# Minibinder substitutions against a bacterial protein tyrosine phosphatase

The target is a protein tyrosine phosphatase from Pseudomonadota, possibly a single domain of a larger protein.

Target sequence: MESILFVCLGNICRSPTARVVFDHRLQQAGLELLTDSAGTTGYHVGAPPDARAVQAARSRGLDLSGERARQVAVEDFTRFEQIYVMDRSNLRVLQDMRPAHATARVDLLMSLVPDYGLEEVPDPYYGADDGFRQVLDMLETAADRLVESLVARPQP

Starting 88-residue minibinder: QTFMERVKGMSEEEFEEYVRKLPVLERGRLVAKAHYYAVNGEEEKAFEVLDEIVEKGYTSALEEFRGIEDPDIKFMYGLYERYLERKR

Modelled complex:
């Protein structure tokens, strides 16, 4: 696996956080993967992440301030080997966008942690005060699980 | 600034130039076009764009808006609900 795209609805809360969390964990493990994030809708194109997501990530030593929202492009389905979506609504939209020549796998992000007890990463935008911390906990757990699986793989 | 605030009062020519520059797929441009017409009081034209969205199989672009409180998204889901009610 050499490239991963993270997708949520608006690309201002969950997916930019996912990208930064995973990139940090992969770098710590000495793994060089291409990572990016995008949204299913274009309403936030060009916007920075939600200030609450930025603040929550900063409290864990992570910097989201350079992230900018974009919409998923047709090219993403061949440029990235793996696309992780945050919820089943995102999944449905990507299935409808998917071109005939697509090569990317598209899976729920929490499929990395099937024993977590939640299959979807909730949208924290209108949730309780701790929603951004919950999202971070889920994303860090998933990232650690991915790194564990990549380090454990047999090498030729 | 919301998308609604940006496009309210634009002429069709201004809007077409604006949307041409957006880095979005056809489904995203059509959603933006329906939104533009509805915000500017052209609900029947917005419904014609929704007809095109349905015909092209892009309804997931609107269905994903259910329950979302973002002002632009909430407005658009409301429009979609009125569209579906008219079709019954």
């Amino acid at each position: 696996m050499e490239s991963i795209l993270f997708v949520c609805l608006g690309n201002i809360c969950r997916s930019p956080t996912a990208r930064v969390v995973f990139d940090h964990r992969l770098q710590q493990a000495g793994l060089e993967l291409l990572t990016d994030s995008a949204g299913t809708t274009g309403y936030h194109v060009g916007a920075p992440p939600d200030a609450r997501a930025v603040q929550a990530a900063r409290s864990r030593g992570l910097d989201l301030s350079g992230e900018r929202a974009r919409q998923v492009a047709v090219e993403d389905f061949t440029r990235f080997e793996q696309i992780y979506v945050m919820d089943r609504s995102n999944l449905r939209v990507l299935q409808d966008m998917r071109p005939a020549h697509a090569t990317a796998r598209v899976d729920l992000l929490m499929s990395l942690v099937p024993d977590y007890g939640l299959e979807e990463v909730p949208d924290p935008y209108y949730g309780a005060d701790d929603g951004f911390r919950q999202v971070l906990d889920m994303l860090e757990t998933a990232a650690d699980r991915l790194v564990e699986s990549l380090v454990a793989r047999p090498q030729p | 600034q919301t998308f609604m605030e940006r496009v309210k009062g634009m002429s069709e020519e201004e809007f077409e130039e604006y949307v041409r520059k957006l880095p979005v797929l056809e489904r995203g441009r059509l959603v933006a076009k329906a939104h533009y017409y509805a915000v500017n009081g052209e609900e029947e034209k917005a419904f014609e764009v929704l007809d095109e969205i349905v015909e092209k199989g892009y309804t997931s672009a609107l269905e994903e808006f259910r329950g979302i409180e973002d002002p632009d998204i909430k407005f658009m889901y409301g429009l979609y609900e009125r569209y579906l009610e008219r079709k019954r």

The site combined target loop residues (L9, T40 to V45, Q71 to A73 and Y126) with helical ones, including N90, R92, V93, D96 and M97. All structures and outcomes below are computational predictions, and none was checked in the laboratory. Each mutant was built on the current lead, initially the starting design, and compared with it. Substitutions always refer to the binder.

## H35→F

H35→F was predicted to be strongly deleterious. The histidine, in helix 3, had both rested against target Y43 and hydrogen-bonded to it. Phenylalanine is larger and has no polar ring atoms, so a lost bond or a poor fit may have been responsible. The mutant could not be placed reliably on the target and was dropped.

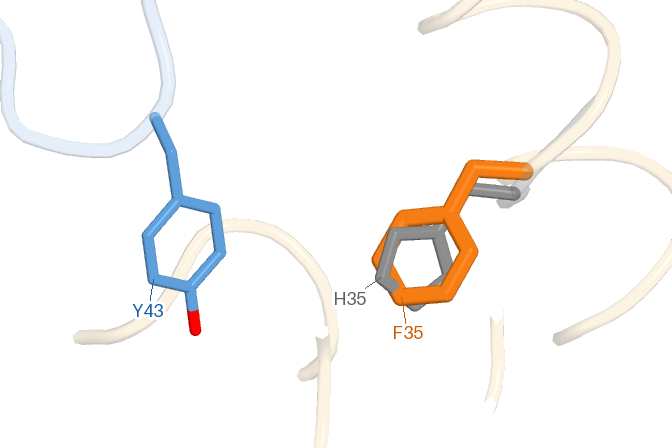
H35→F beside target Y43, with the old side chain in gray, the new one in orange and target residues in blue. Here and below, any dashes link polar atoms that lie close in one sampled model; only those that persist from model to model count as bonds in the text.

## E69→P / I73→M

E69→P / I73→M was expected to help, and became the current lead. Proline at loop position 69 stayed against target Y126 but lost the backbone hydrogen bond to it. In helix 6, methionine kept the isoleucine's contact with target Y43 and also reached target L9. A stiffer loop or a longer nonpolar side chain could have contributed, but the two were not tested separately.

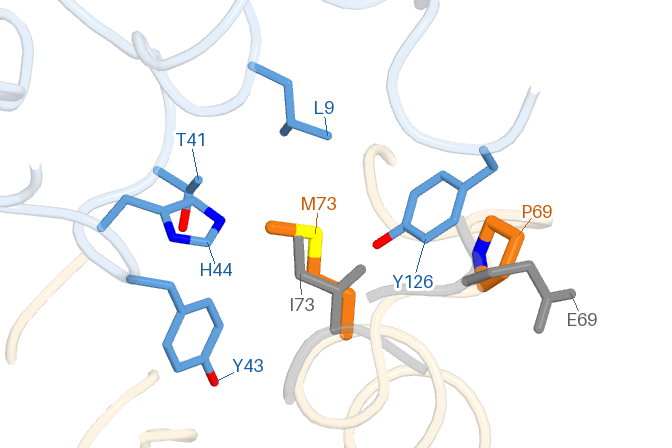
E69→P / I73→M with target L9, Y43 and Y126.

## A61→V

Predicted binding was reduced by A61→V, so the lead stayed as it was. The alanine in helix 5 had made no lasting target contact, and valine only grazed target V93. Binder E64 now lay against target T40 and S89 and close to target D87. Repulsion between the two acids may have outweighed the small nonpolar gain.

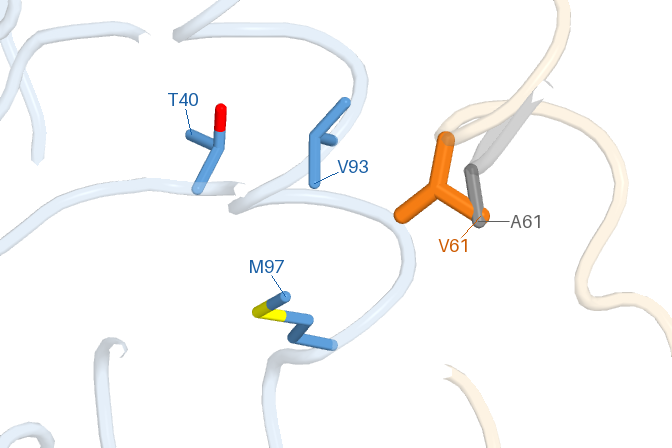
A61→V near target T40, V93 and M97.

## V24→L / A32→F / A61→V

The calculation favored V24→L / A32→F / A61→V, and all three were carried forward. Loop residue 24 remained against target Q71, while V61 brushed target V93 and M97. In helix 3, F32 reached target G42 and Y43, which alanine had not engaged. Binder L25 also picked up target V72, although binder E64 again approached target D87.

Since A61→V had hurt alone, the gain probably involved the other substitutions. The new aromatic contact was a plausible source, but was not isolated.

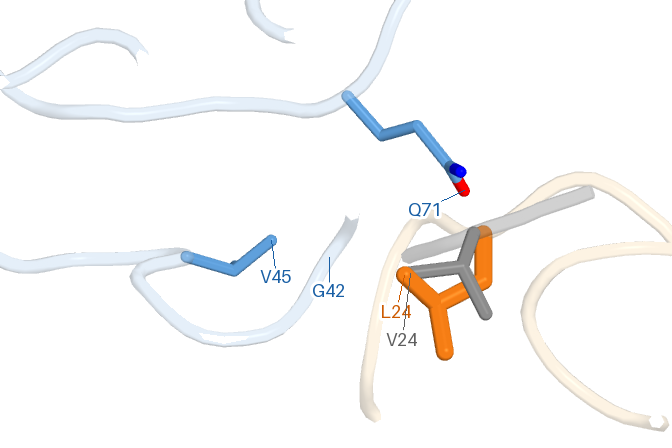
V24→L with target G42, V45 and Q71.

## F65→Y

F65→Y was expected to hurt and was not kept. In helix 5, tyrosine preserved the phenylalanine's contacts with target L9, T41 and Y43 and added a hydrogen bond to T41, while binder L25 lost touch with target V72. An added bond need not repay the cost of taking a hydroxyl out of water, though the contacts did not clearly explain this result.

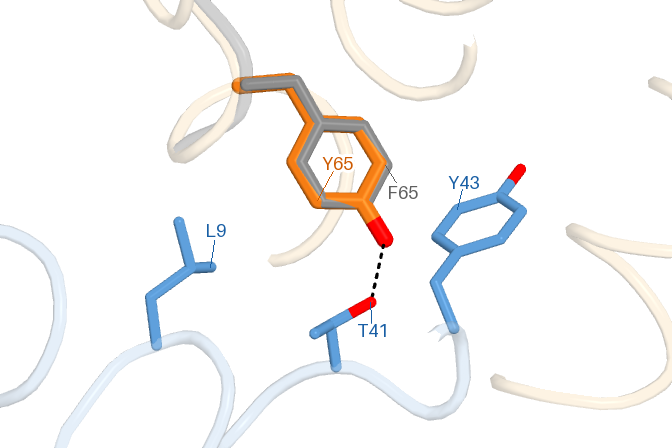
F65→Y among target L9, T41 and Y43.

## V31→E

V31→E was predicted to diminish binding sharply and was discarded. The valine in helix 3 had lain against target Y43, whereas glutamate left that ring and only skimmed target T41. The backbone hydrogen bond from binder L25 to target Q71 also disappeared. New contacts from binder R27 and S60 did not compensate, suggesting that a charge was poorly suited to this nonpolar spot.

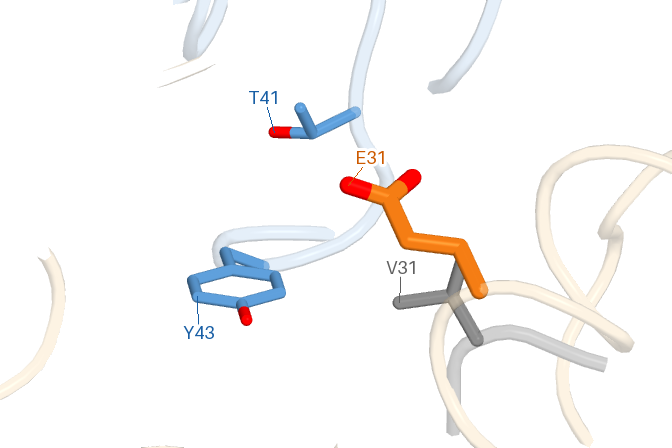
V31→E beside target T41 and Y43.

## P23→N / S60→N

P23→N / S60→N was disfavored by the calculation, leaving the lead in place. Loop residue P23 had touched target V45, and asparagine made no consistent contact. In helix 5, N60 still hydrogen-bonded to target D96 but lost the serine's contacts with target R92 and V93. Reduced packing at either position could account for the result.

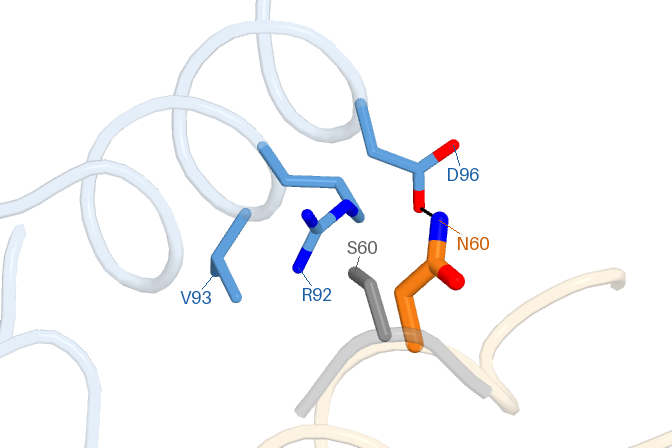
S60→N with target R92, V93 and D96.

## E63→I

E63→I was predicted to be deleterious and was set aside. This helix 5 glutamate had formed a salt bridge with target R92 in the starting design, but met it only lightly in the current lead. Isoleucine did not engage the target. Even a loose attraction between opposite charges may have been useful here.

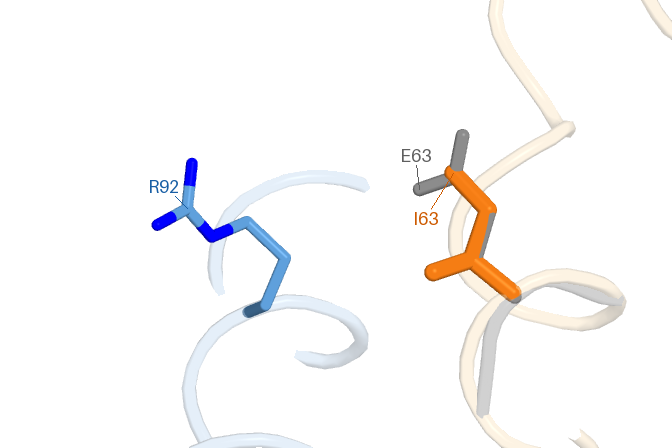
E63→I near target R92.

## R27→F / H35→N / P69→E

Predicted binding fell steeply with R27→F / H35→N / P69→E, which was not adopted. In helix 3, F27 kept the arginine's contact with target M97 and added target Q71. N35 still hydrogen-bonded to target Y43 but no longer lay against it, and E69 restored the backbone bond to target Y126. The loss of the histidine ring, the positive charge or the proline could each have mattered.

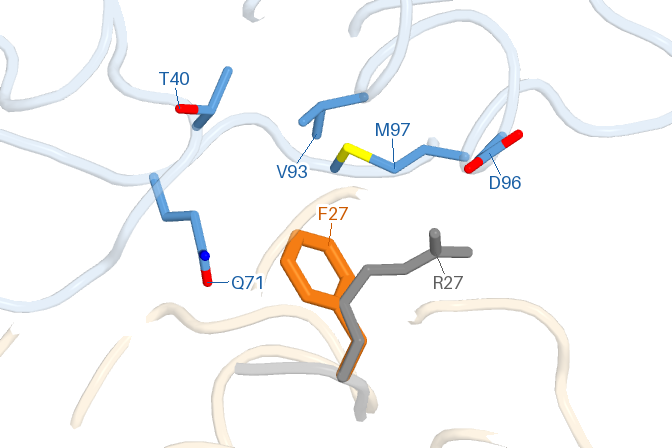
R27→F with target Q71, D96 and M97.

## G28→A

G28→A was predicted to boost binding and became the current lead. Both glycine and alanine made only glancing contact with target Q71. However, binder L25 now nestled against Q71, and binder E64 moved away from target D87 and S89. Alanine favors helices more than glycine does, so it may have steadied helix 3 and the placement of other interface residues.

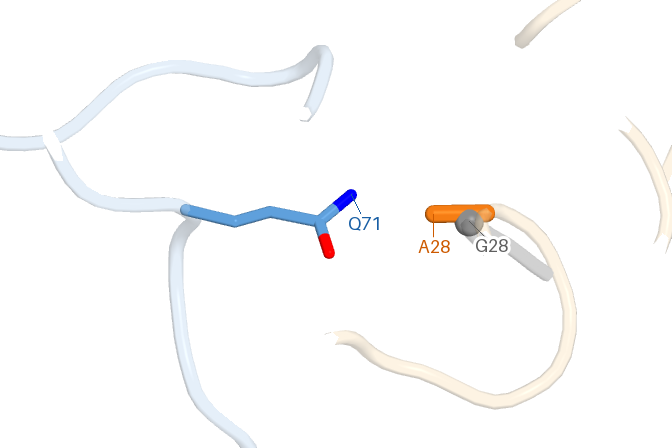
G28→A beside target Q71.

## H35→Y / P69→Y / D70→N

H35→Y / P69→Y / D70→N was strongly disfavored and was dropped. In the lead, H35 had bonded to target Y43, P69 and D70 had flanked target Y126, and the D70 backbone had bonded to that tyrosine. The mutant gave no trustworthy bound structure. This echoed H35→F and was consistent with a larger ring fitting badly at 35, although the loop substitutions may have contributed.

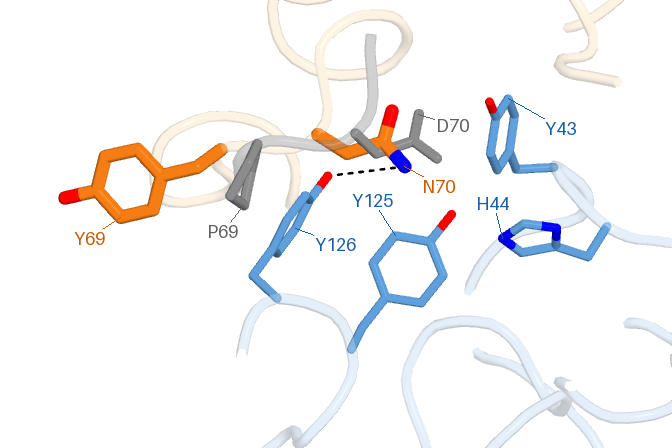
P69→Y / D70→N with target Y43, H44 and Y126.

## F32→Y / E64→I / M73→W

F32→Y / E64→I / M73→W was expected to hurt badly and was not retained. The binder moved to a different surface, with Y32 at target V151 and P154, I64 at target Q28 and A29, and W73 at target V151.

In the lead, F32 and M73 had both contacted target Y43, while E64 in helix 5 had hydrogen-bonded to target T40 and N90. Isoleucine cannot make those side-chain bonds, and the larger rings may have crowded the site, but no single cause could be assigned.

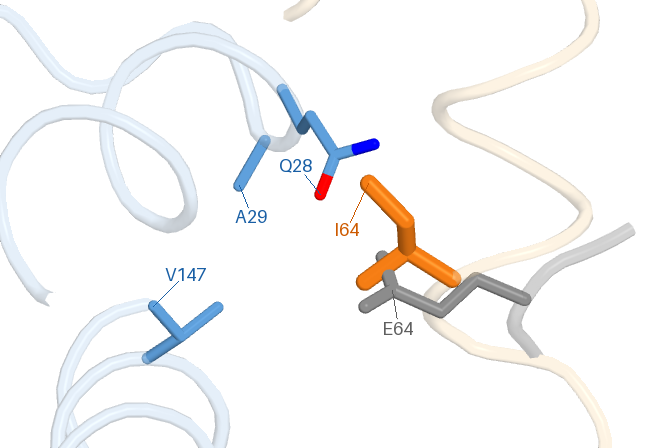
E64→I near target Q28, A29 and V147, with the old binder laid onto the new pose.

## L25→V / E64→D

A large drop in predicted binding followed L25→V / E64→D, and the lead was retained. In its loop, V25 kept only target A73, losing target M97 and Q71, including the backbone bond. Binder L24 also left Q71. D64 touched target S89 and V93 but lost target L9 and the bonds to target T40 and N90. Aspartate kept the charge yet was probably too short to reach those partners, though its effect could not be separated from the valine's.

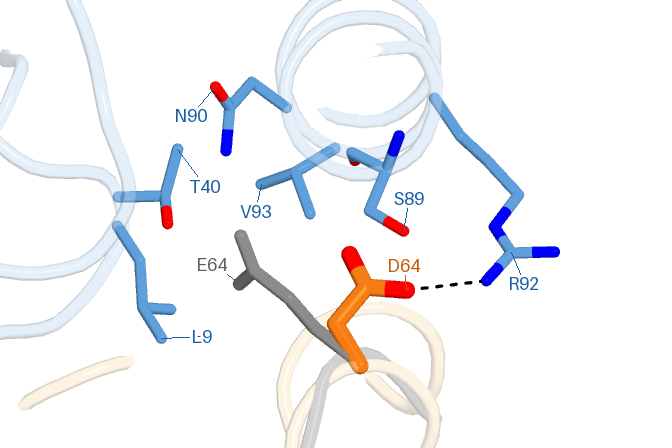
E64→D with target L9, T40, S89, N90 and V93.

## F65→R / M73→I

F65→R / M73→I was predicted to diminish binding and was not carried forward. R65 left target Y43, touched target L9 and hydrogen-bonded to target T40, while binder E64 lost both of the latter partners. I73 kept target L9 and Y43 but lacked the methionine's contact with target T41. Binder V31 also slipped off Y43. Arginine may have displaced E64 while leaving the target tyrosine less well enclosed.

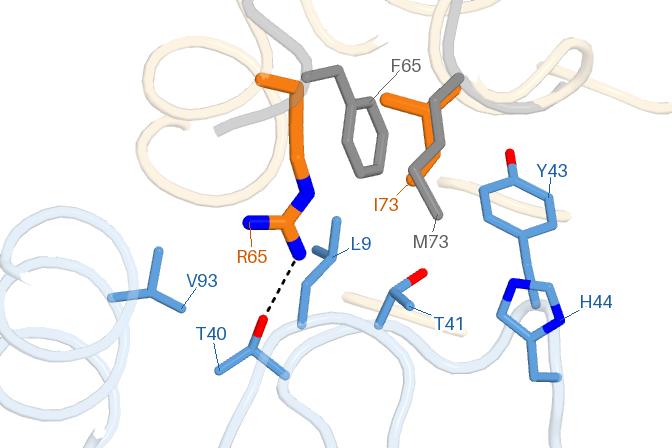
F65→R / M73→I with target L9, T40, T41 and Y43.

## F65→Y / P69→R

Predicted binding was essentially unchanged by F65→Y / P69→R, so the lead stood. Where F65 now touched only target Y43, tyrosine also reached target L9 and bonded to target T41. R69 kept the proline's contact with target Y126 and added hydrogen bonds to it, while binder E64 drifted back toward target D87. Because F65→Y had hurt an earlier lead, arginine may have offset a cost, or the tyrosine may have fitted this background better.

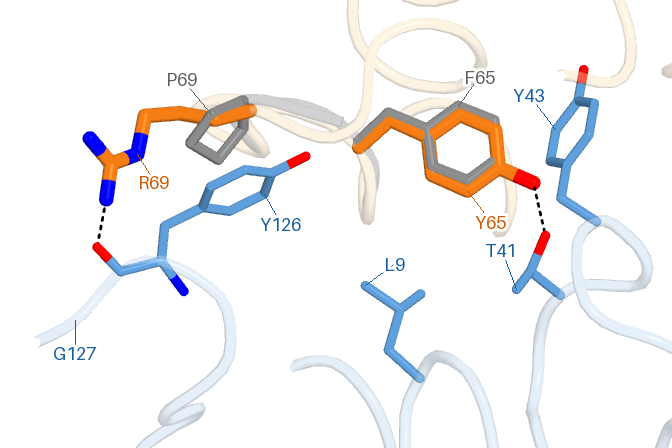
F65→Y / P69→R with target L9, T41, Y43 and Y126.

## L25→E

L25→E was predicted to be neutral and did not replace the lead. Glutamate kept the backbone bond to target Q71 and the contact with target M97, but gave up the leucine's packing against target Q71 and A73. Binder L24 left Q71, and binder V61 settled against target V93. The tolerance of a charge suggested that the backbone bond mattered more here than a nonpolar side chain.

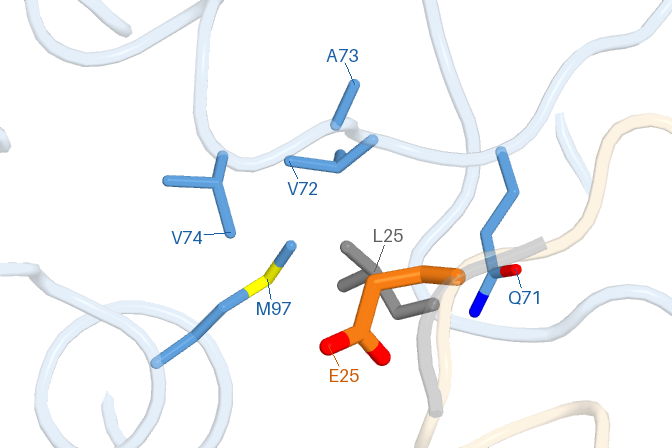
L25→E with target Q71, A73 and M97.

## L24→Q / L25→I / F32→M

The calculation heavily disfavored L24→Q / L25→I / F32→M, and it was discarded. Q24 only brushed target G42, V45 and Q71, where leucine had sat firmly against Q71. I25 kept the leucine's packing but lost the backbone bond to Q71. M32 still touched target G42 and Y43, but binder V31 left Y43 and binder E64 neared target D87. Like valine, isoleucine branches next to the backbone and may have disturbed the loop, although neither was tested alone.

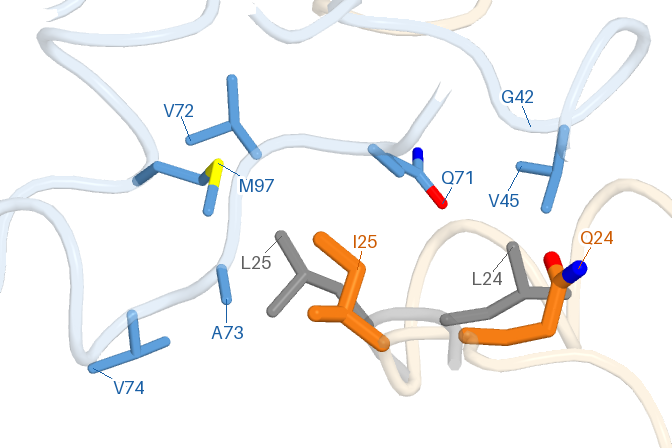
L24→Q / L25→I with target G42, V45, Q71, A73 and M97.

## The resulting design

The best design overall was the lead obtained with G28→A, carrying V24→L / G28→A / A32→F / A61→V / E69→P / I73→M relative to the start. Its predicted binding was greatly improved, and its interface was modelled with confidence.

Final sequence: QTFMERVKGMSEEEFEEYVRKLPLLERARLVFKAHYYAVNGEEEKAFEVLDEIVEKGYTSVLEEFRGIPDPDMKFMYGLYERYLERKR

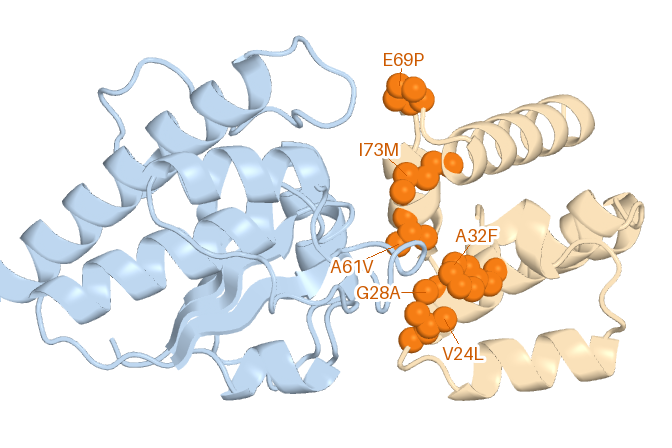
The final complex, with the target in pale blue, the binder in pale orange and side chains that differ from the start as orange spheres.

## What the predictions favored

The predictions favored enclosing target Y43, which was contacted by binder F3, V31, F32, H35, F65, D72 and M73. Nonpolar side chains suited 31, 32, 65 and 73, and histidine at 35 supplied both a ring and a hydrogen bond. Every mutant that replaced H35 fared much worse, as did the one with a charge at 31.

On the target's helical face, the favored arrangement had binder E64 reaching target T40 and N90, S60 bonding to target D96, and E63 offering an opposite charge to target R92. Alanine was preferred to glycine at binder position 28. In the loops, the binder backbone bonded to target Q71 at position 25 and to target Y126 at position 70, and the side chains at 25 and 69 appeared to allow some variety.

With less certainty, because they came in combinations, the calculations argued against valine or isoleucine at 25, a shorter or nonpolar residue at 64, and arginine at 65. Extra hydrogen bonds alone did not ensure better predicted binding.